# An antibody Fv against Helicobacter dihydroneopterin aldolase

Target, dihydroneopterin aldolase from Helicobacter: MKMCILIKDLNFEAIIGILPEERQKPQKINISAKIKYRYKDSKDYLDYAKVANTIMECVQTKQYGLLEEALNDIAATCFKTFKKIKTLTLYIEKPDILQHCKVGMRAKFRRKNNGFTFMFAISRD

Starting Fv: VH: EVQLVQSGAEVKKPGESLKISCKGSGYTFSFFWIAWVRQMPGKGLEWMGMIFPYAGKIRYSPSFQGQVTISADKSITTAYLQWSSLKASDTAMYYCARDDYTETSSLDYWGQGTLVTVSS VL: DIVMTQTPLSSPVTLGQPASISCRSSQSLLAYKNNHFLSWLQQRPGQPPRLLIYKASNRFSGVPDRFSGSGAGTDFTLKISRVEAEDVGVYYCMQGWQIPTTFGGGTKVEIK

Here is the predicted structure of the unmutated complex.
């Protein structure tokens, strides 16, 4: 049986982006995650608080440039840290970077024997 | 090994056009800014602008806005600096340099330079 | 634009002796987590510039440990502990804080 955890609107600040002004100070980041994992009985518990903290620490520590790089590295870190995760859908958004819209990127990843496979990306605005 | 290799020296007359090149290798060209820096004879360094090839985003120094065109062709990992009408005051050495916003926040690797001489 | 002011303009030095170069910015270069977007470049005669120090105090790959950077806010120093013949050239500070990127006027280090 596959179960799904939804982490919605994980809000924090981090250095992210390629623009000079983005490297100077943290900006608001919004991340949502949809996590499908293996569940056979009650001992197959996946701690969503630990997943959320891992995502936040990863982004705050790595100071990514491109959103593509961030999504790939977050996924790699999650698959390495949480062996039960089968599929990870991530959405990352920079809500304050543009005056007229919010800029974000979405990607879906599936576990492989030795890593993960990128499924697709959709830009959201 | 990161390398930036520039096109050769140019001797031109006022009013002529010119396009010089900077080819990057040994790294993922599209994912770093490439800056252009002018050094007039016997003078210091002047930042002219930069391009991020992946997104085609360009930033110019106000002093050079409208005076030159910066572009890139990521399929051949090459950035360009271009004048539509050269002036004698454009006589200088022109460098390209990689801006590593991820690690150094600095111009970490430089091309060998392209000497442009503009004279009647 | 951020103005970068270097002193001295020329630094004649006896081989094996220290050299010290000062750079001041017209505004603070302090960024997140106490990083300063200040770099030092070396330009040897007839050569392109090369990066020596980034973020005020970090030596770039391949740079000898006789080069060190220090400072904070608006006031920065490059030191060469023991000048060698290959250290002859012009040294520039550079700020990566704001567009346009700006450079100091340069300091010529030469052997007397």
């Amino acid at each position: 049986m596959k179960m799904c955890i939804l982490i919605k609107d994980l809000n924090f600040e981090a250095i992210i982006g390629i623009l000079p002004e983005e490297r100077q100070k943290p900006q608001k980041i919004n991340i949502s995650a949809k996590i499908k994992y293996r569940y056979k009985d009650s001992k197959d518990y996946l701690d969503y608080a630990k997943v959320a903290n891992t995502i936040m620490e990863c982004v705050q520590t790595k100071q990514y440039g491109l959103l593509e790089e961030a999504l790939n590295d977050i996924a790699a870190t999650c698959f390495k840290t949480f062996k039960k995760i089968k599929t990870l859908t991530l959405y990352i958004e920079k809500p304050d970077i543009l005056q007229h819209c919010k800029v974000g990127m979405r990607a879906k990843f599936r576990r492989k024997n030795n890593g993960f496979t990128f499924m697709f990306a959709i830009s959201r605005d | 090994e990161v390398q930036l290799v520039q096109s050769g020296a140019e001797v031109k007359k006022p009013g002529e056009s010119l396009k010089i090149s900077c080819k990057g290798s040994g790294y993922t060209f599209s994912f770093f800014w490439i800056a252009w820096v002018r050094q007039m004879p016997g003078k210091g360094l002047e930042w002219m602008g930069m391009i991020f090839p992946y997104a085609g985003k360009i930033r110019y120094s106000p002093s050079f806005q409208g005076q030159v065109t910066i572009s890139a062709d990521k399929s051949i990992t090459t950035a360009y600096l271009q004048w539509s009408s050269l002036k004698a005051s454009d006589t200088a050495m022109y460098y390209c340099a990689r801006d590593d916003y991820t690690e150094t926040s600095s111009l970490d690797y430089w091309g060998q330079g392209t000497l442009v001489t503009v004279s009647s | 634009d951020i103005v970068m002011t270097q002193t001295p303009l020329s630094s004649p030095v006896t081989l094996g002796q220290p050299a010290s170069i000062s750079c001041r910015s017209s505004q603070s270069l302090l960024a997140y987590k106490n990083n300063h977007f200040l770099s030092w470049l070396q330009q040897r005669p007839g050569q392109p510039p090369r990066l020596l120090i980034y973020k005020a105090s970090n030596r770039f790959s391949g740079v000898p440990d006789r080069f060190s950077g220090s400072g904070a806010g608006t006031d920065f120093t490059l030191k060469i502990s023991r000048v060698e013949a290959e250290d002859v050239g012009v040294y520039y500070c550079m700020q990566g804080w704001q567009i346009p990127t700006t450079f100091g006027g340069g300091t010529k280090v030469e052997i007397k």

The site includes a loop carrying Ile15, Ile18 and Leu19, a helical stretch with Pro20, Arg23 and Gln24, and Pro26 just beyond it. A second loop, from Gln63 to Leu66, leads into a helix bearing Glu68 and Glu69. Antibody residues are marked HC (heavy chain) or LC (light chain), and unmarked residues belong to the target. Numbering is sequential along each chain.

All structures and effects of sequence changes are computed rather than measured. Each trial makes one change to the parent, the best design up to that point.

## CDR-H2 and CDR-L3

In trial 1, predicted binding after HC A55L is better than that of the parent. HC Ala55, in CDR-H2, has no steady contact with the target, and leucine only grazes Ile18. A larger nonpolar side chain may suit this hydrophobic surface, although so light a contact explains little. The change is carried forward.

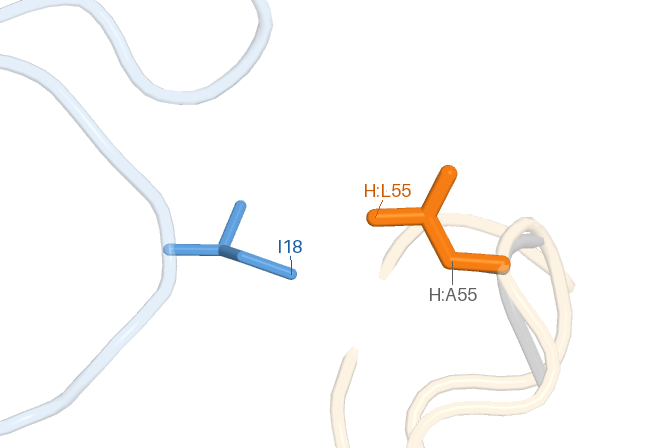
HC A55L near Ile18, with the old side chain in gray, the new one in orange and target residues in blue. These views use one predicted model apiece and draw its polar contacts as dashes; the description keeps to bonds found in a majority of the models.

As a result of HC R59S in trial 2, predicted affinity is neither gained nor lost. HC Arg59, also in CDR-H2, forms a salt bridge with Glu21, whereas serine finds no lasting partner, and HC Met50 loses its contact with Pro20. The salt bridge appears to contribute little, as is common when water competes for both charges. The parent is kept.

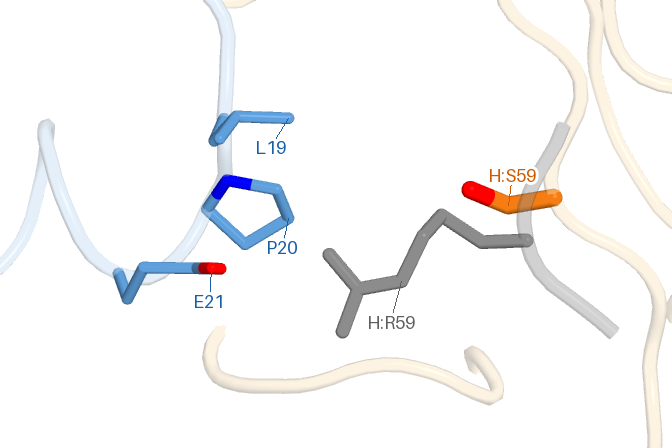
HC R59S with target residues Leu19, Pro20 and Glu21.

In silico, LC W97F, the change in trial 3, should raise affinity for the target. Either aromatic residue at this CDR-L3 position lies against Gln24 and hydrogen-bonds to it through the backbone. Elsewhere, HC Leu55 settles against Leu66 while HC Lys57 leaves Leu19. The smaller ring may let the Fv sit a little differently, but the local contacts do not explain the gain. LC Phe97 joins the parent.

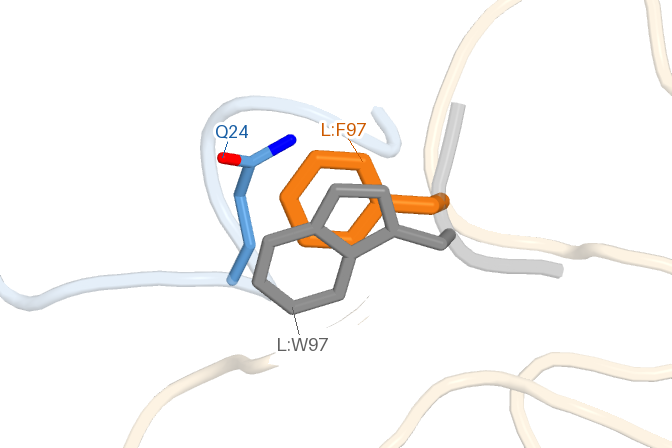
LC W97F beside target residue Gln24.

With HC L55D in place in trial 4, predicted binding falls sharply. The parent's HC Leu55 rests on Leu66, but the variant cannot be placed reliably on the target, so its contacts are unknown. A plausible cause is the cost of stripping water from a carboxylate beside Ile18 and Leu66. Leucine is retained.

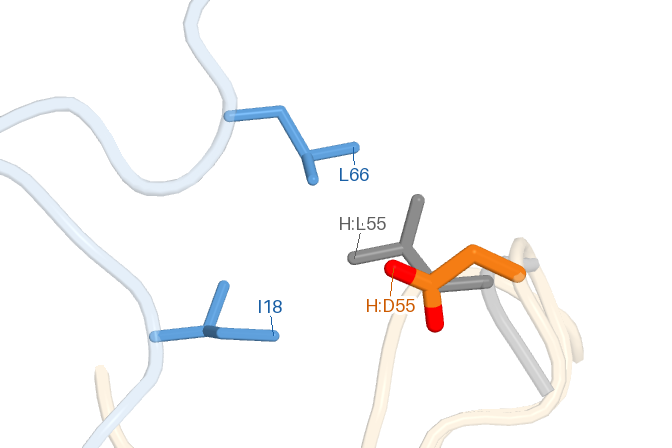
HC L55D laid onto the parent's pose, with Ile18 and Leu66.

## The light chain around Gln24

When LC G96S is modeled in trial 5, the complex is essentially unaffected. Glycine and serine at this CDR-L3 position both just brush Pro20, so the added hydroxyl seems to find neither a partner nor an obstacle. The parent keeps glycine.

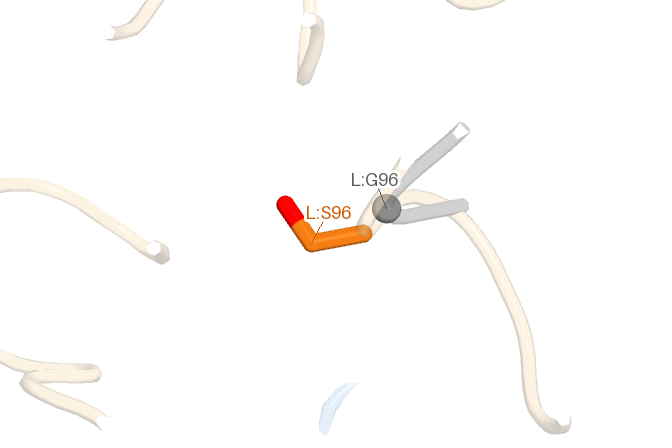
LC G96S, with no target residue near enough to be drawn.

In trial 6, the predicted interaction between the target and the LC F97Q variant is about the same as the parent's. Glutamine preserves the packing and backbone hydrogen bond with Gln24 and adds another hydrogen bond to it, while HC Lys57 regains Leu19. A new hydrogen bond need not add affinity, since it generally replaces bonds to water. The position evidently does not require a ring, but LC Phe97 stays.

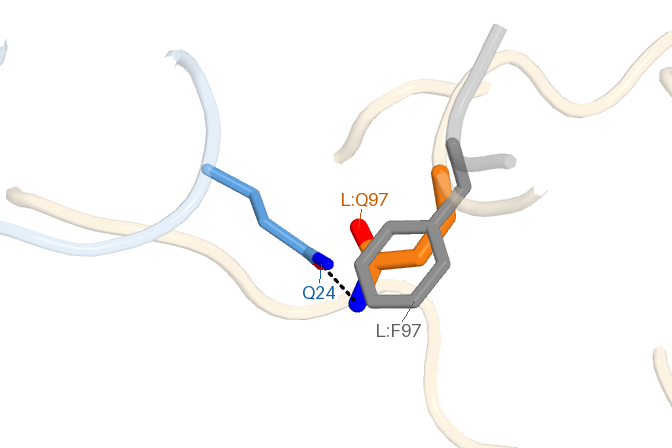
LC F97Q beside target residue Gln24.

Predicted binding after LC A31Y, in trial 7, is worse than that of the parent. Both alanine and tyrosine at this CDR-L1 position contact Gln24, so the ring acquires no new partner. Across the interface, HC Leu55 loses Leu66 and HC Lys57 gains Leu19, suggesting that the extra bulk shifts the Fv. Alanine is retained.

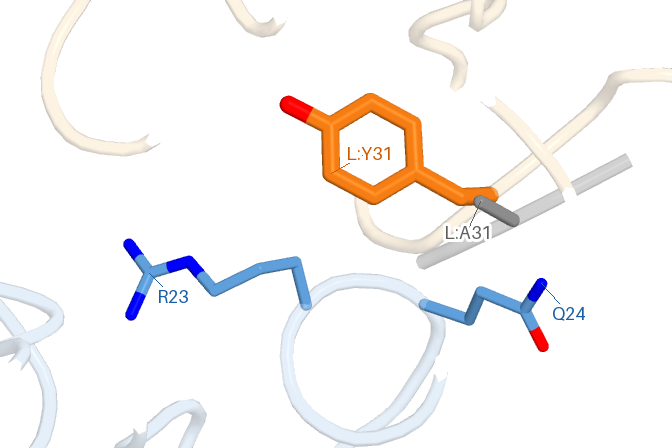
LC A31Y with target residues Arg23 and Gln24.

As a result of LC Y32F in trial 8, computed affinity shows no real gain or loss. Phenylalanine reproduces the contacts of this CDR-L1 tyrosine, lying against Ile15 and Pro26 and sharing a backbone-to-backbone hydrogen bond with Gln24. The hydroxyl therefore looks dispensable. The parent is unchanged.

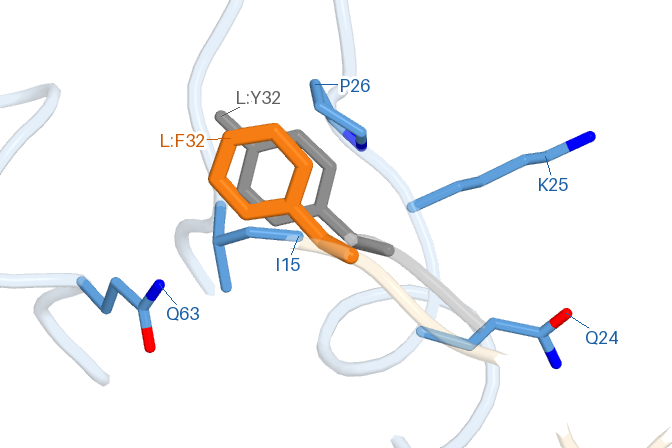
LC Y32F among Ile15, Gln24, Lys25, Pro26 and Gln63.

## The heavy chain along Tyr64 to Glu69

In silico, HC T102K should raise affinity in trial 9. HC Thr102, in CDR-H3, makes only glancing contact with Arg23. The longer lysine lies against Tyr64 and forms a salt bridge with Glu69, a pairing that suits its hydrocarbon stem and charged tip. These gains apparently outweigh the loss of a backbone hydrogen bond from HC Tyr101 to Arg23. The change is carried forward.

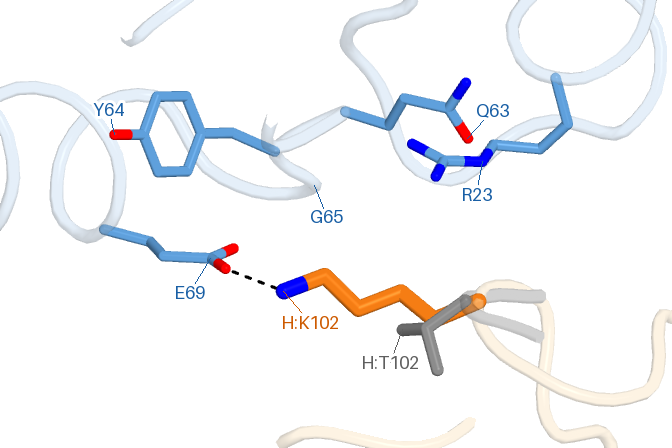
HC T102K with Arg23, Gln63, Tyr64, Gly65 and Glu69.

With HC F52M in place in trial 10, modeled binding falls. HC Phe52, in CDR-H2, spans Ile18 and Leu66, one from each target loop, while methionine reaches only Ile18. HC Lys102 also loses its packing against Tyr64, although HC Lys57 picks up Ile18. A broad, rigid ring probably bridges the loops better than a flexible chain, and phenylalanine stays.

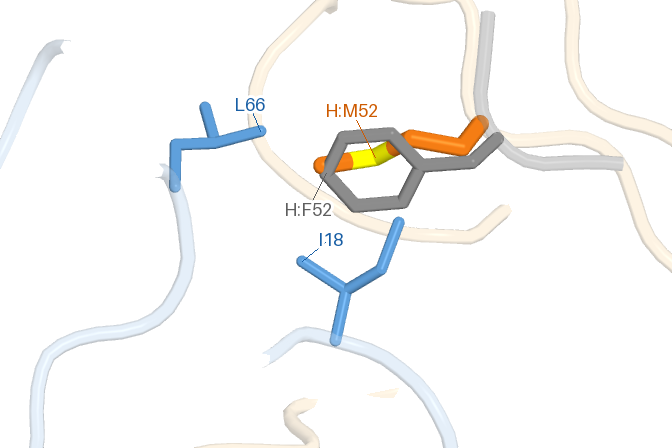
HC F52M with target residues Ile18 and Leu66.

When HC F31K is modeled in trial 11, the complex is about as stable as the parent's. Lysine contacts Leu66 from CDR-H1, as phenylalanine does. Its methylene groups may supply enough nonpolar surface while the charge stays in water. The change is not adopted.

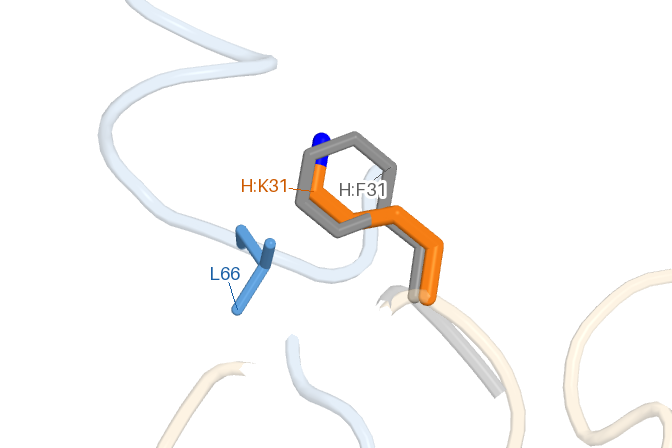
HC F31K beside target residue Leu66.

## The surface from Ile18 to Arg23

Trial 12 applies LC G96S to the parent that now carries HC Lys102, and the predicted interaction is again unaffected. Both residues only skim Pro20, and a contact gained between HC Lys57 and Leu19 brings no evident benefit. Glycine remains.

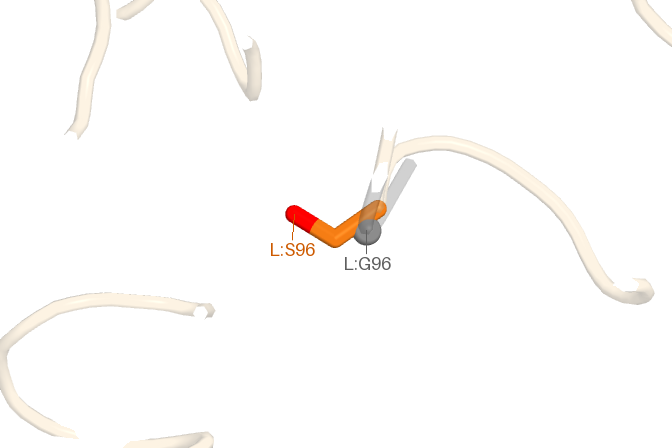
LC G96S, with no target residue within drawing range.

In trial 13, predicted binding after HC W33N is worse than that of the parent. HC Trp33, in CDR-H1, covers Ile18 and Leu19 and hydrogen-bonds to the Ile18 backbone. Asparagine holds none of these contacts. It can donate a hydrogen bond, but presumably lacks the reach and nonpolar area of the indole. Tryptophan is retained.

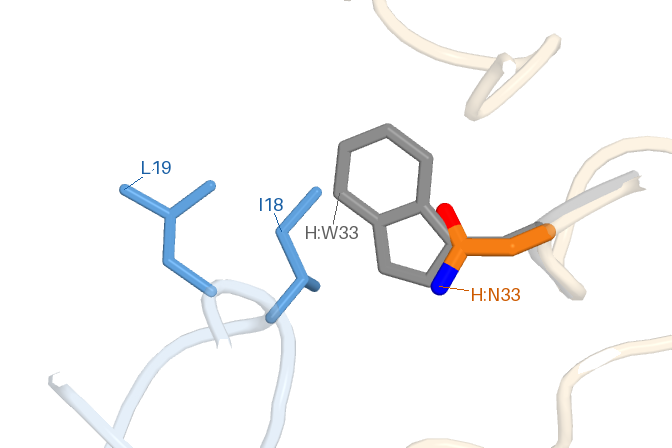
HC W33N with target residues Ile18 and Leu19.

As a result of HC Y101V in trial 14, some predicted affinity is lost. HC Tyr101, in CDR-H3, touches Ile18, Arg23 and Gly65, linking both segments of the site. Valine meets only Pro20 and Arg23, and HC Leu55 moves from Leu66 to Ile18. The short, branched side chain seems unable to span the same distance, leaving the second loop less engaged. The parent keeps tyrosine.

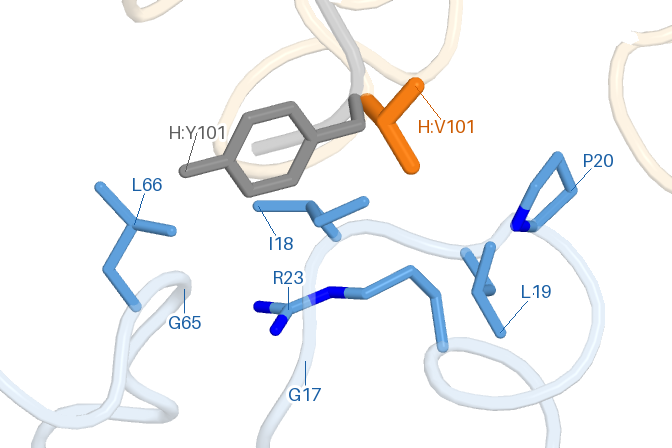
HC Y101V with Gly17 through Pro20, Arg23, Gly65 and Leu66.

## The whole interface

The best design combines HC A55L/T102K with LC W97F. It is predicted to bind far better than the starting Fv, and its interface is modeled with moderate confidence.

Final Fv: VH: EVQLVQSGAEVKKPGESLKISCKGSGYTFSFFWIAWVRQMPGKGLEWMGMIFPYLGKIRYSPSFQGQVTISADKSITTAYLQWSSLKASDTAMYYCARDDYKETSSLDYWGQGTLVTVSS VL: DIVMTQTPLSSPVTLGQPASISCRSSQSLLAYKNNHFLSWLQQRPGQPPRLLIYKASNRFSGVPDRFSGSGAGTDFTLKISRVEAEDVGVYYCMQGFQIPTTFGGGTKVEIK

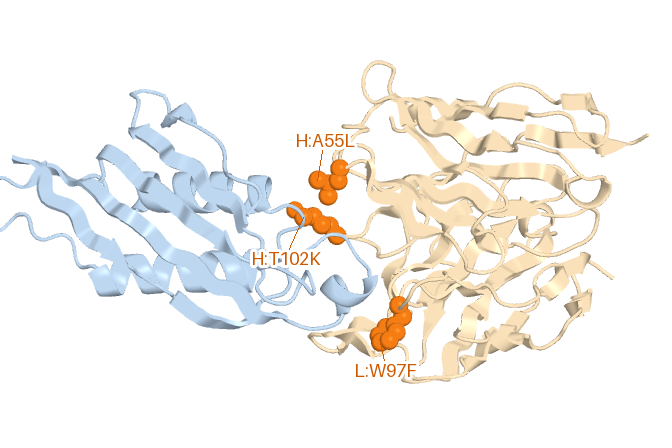
The final complex, with the target in pale blue, the Fv in pale orange and the side chains that differ from the start as orange spheres.

The predictions favor a binder that covers Ile18, Leu19 and Leu66 with large, mostly nonpolar side chains. HC Trp33 combines packing with a hydrogen bond to the target backbone, HC Phe52 and HC Tyr101 bridge the two loops, and HC Leu55 extends the coverage. Beside this patch, they favor a long, positively charged residue, HC Lys102, which reaches Tyr64 and Glu69.

Around Gln24, the favored residues are a small one at LC 31, either tyrosine or phenylalanine at LC 32, and phenylalanine or glutamine in preference to tryptophan at LC 97. Lysine at HC 31 and serine at HC 59 or LC 96 are tolerated. The predictions argue against replacing the rings at HC 33, 52 and 101 with smaller side chains, against adding bulk at LC 31, and most strongly against aspartate at HC 55, next to the hydrophobic patch.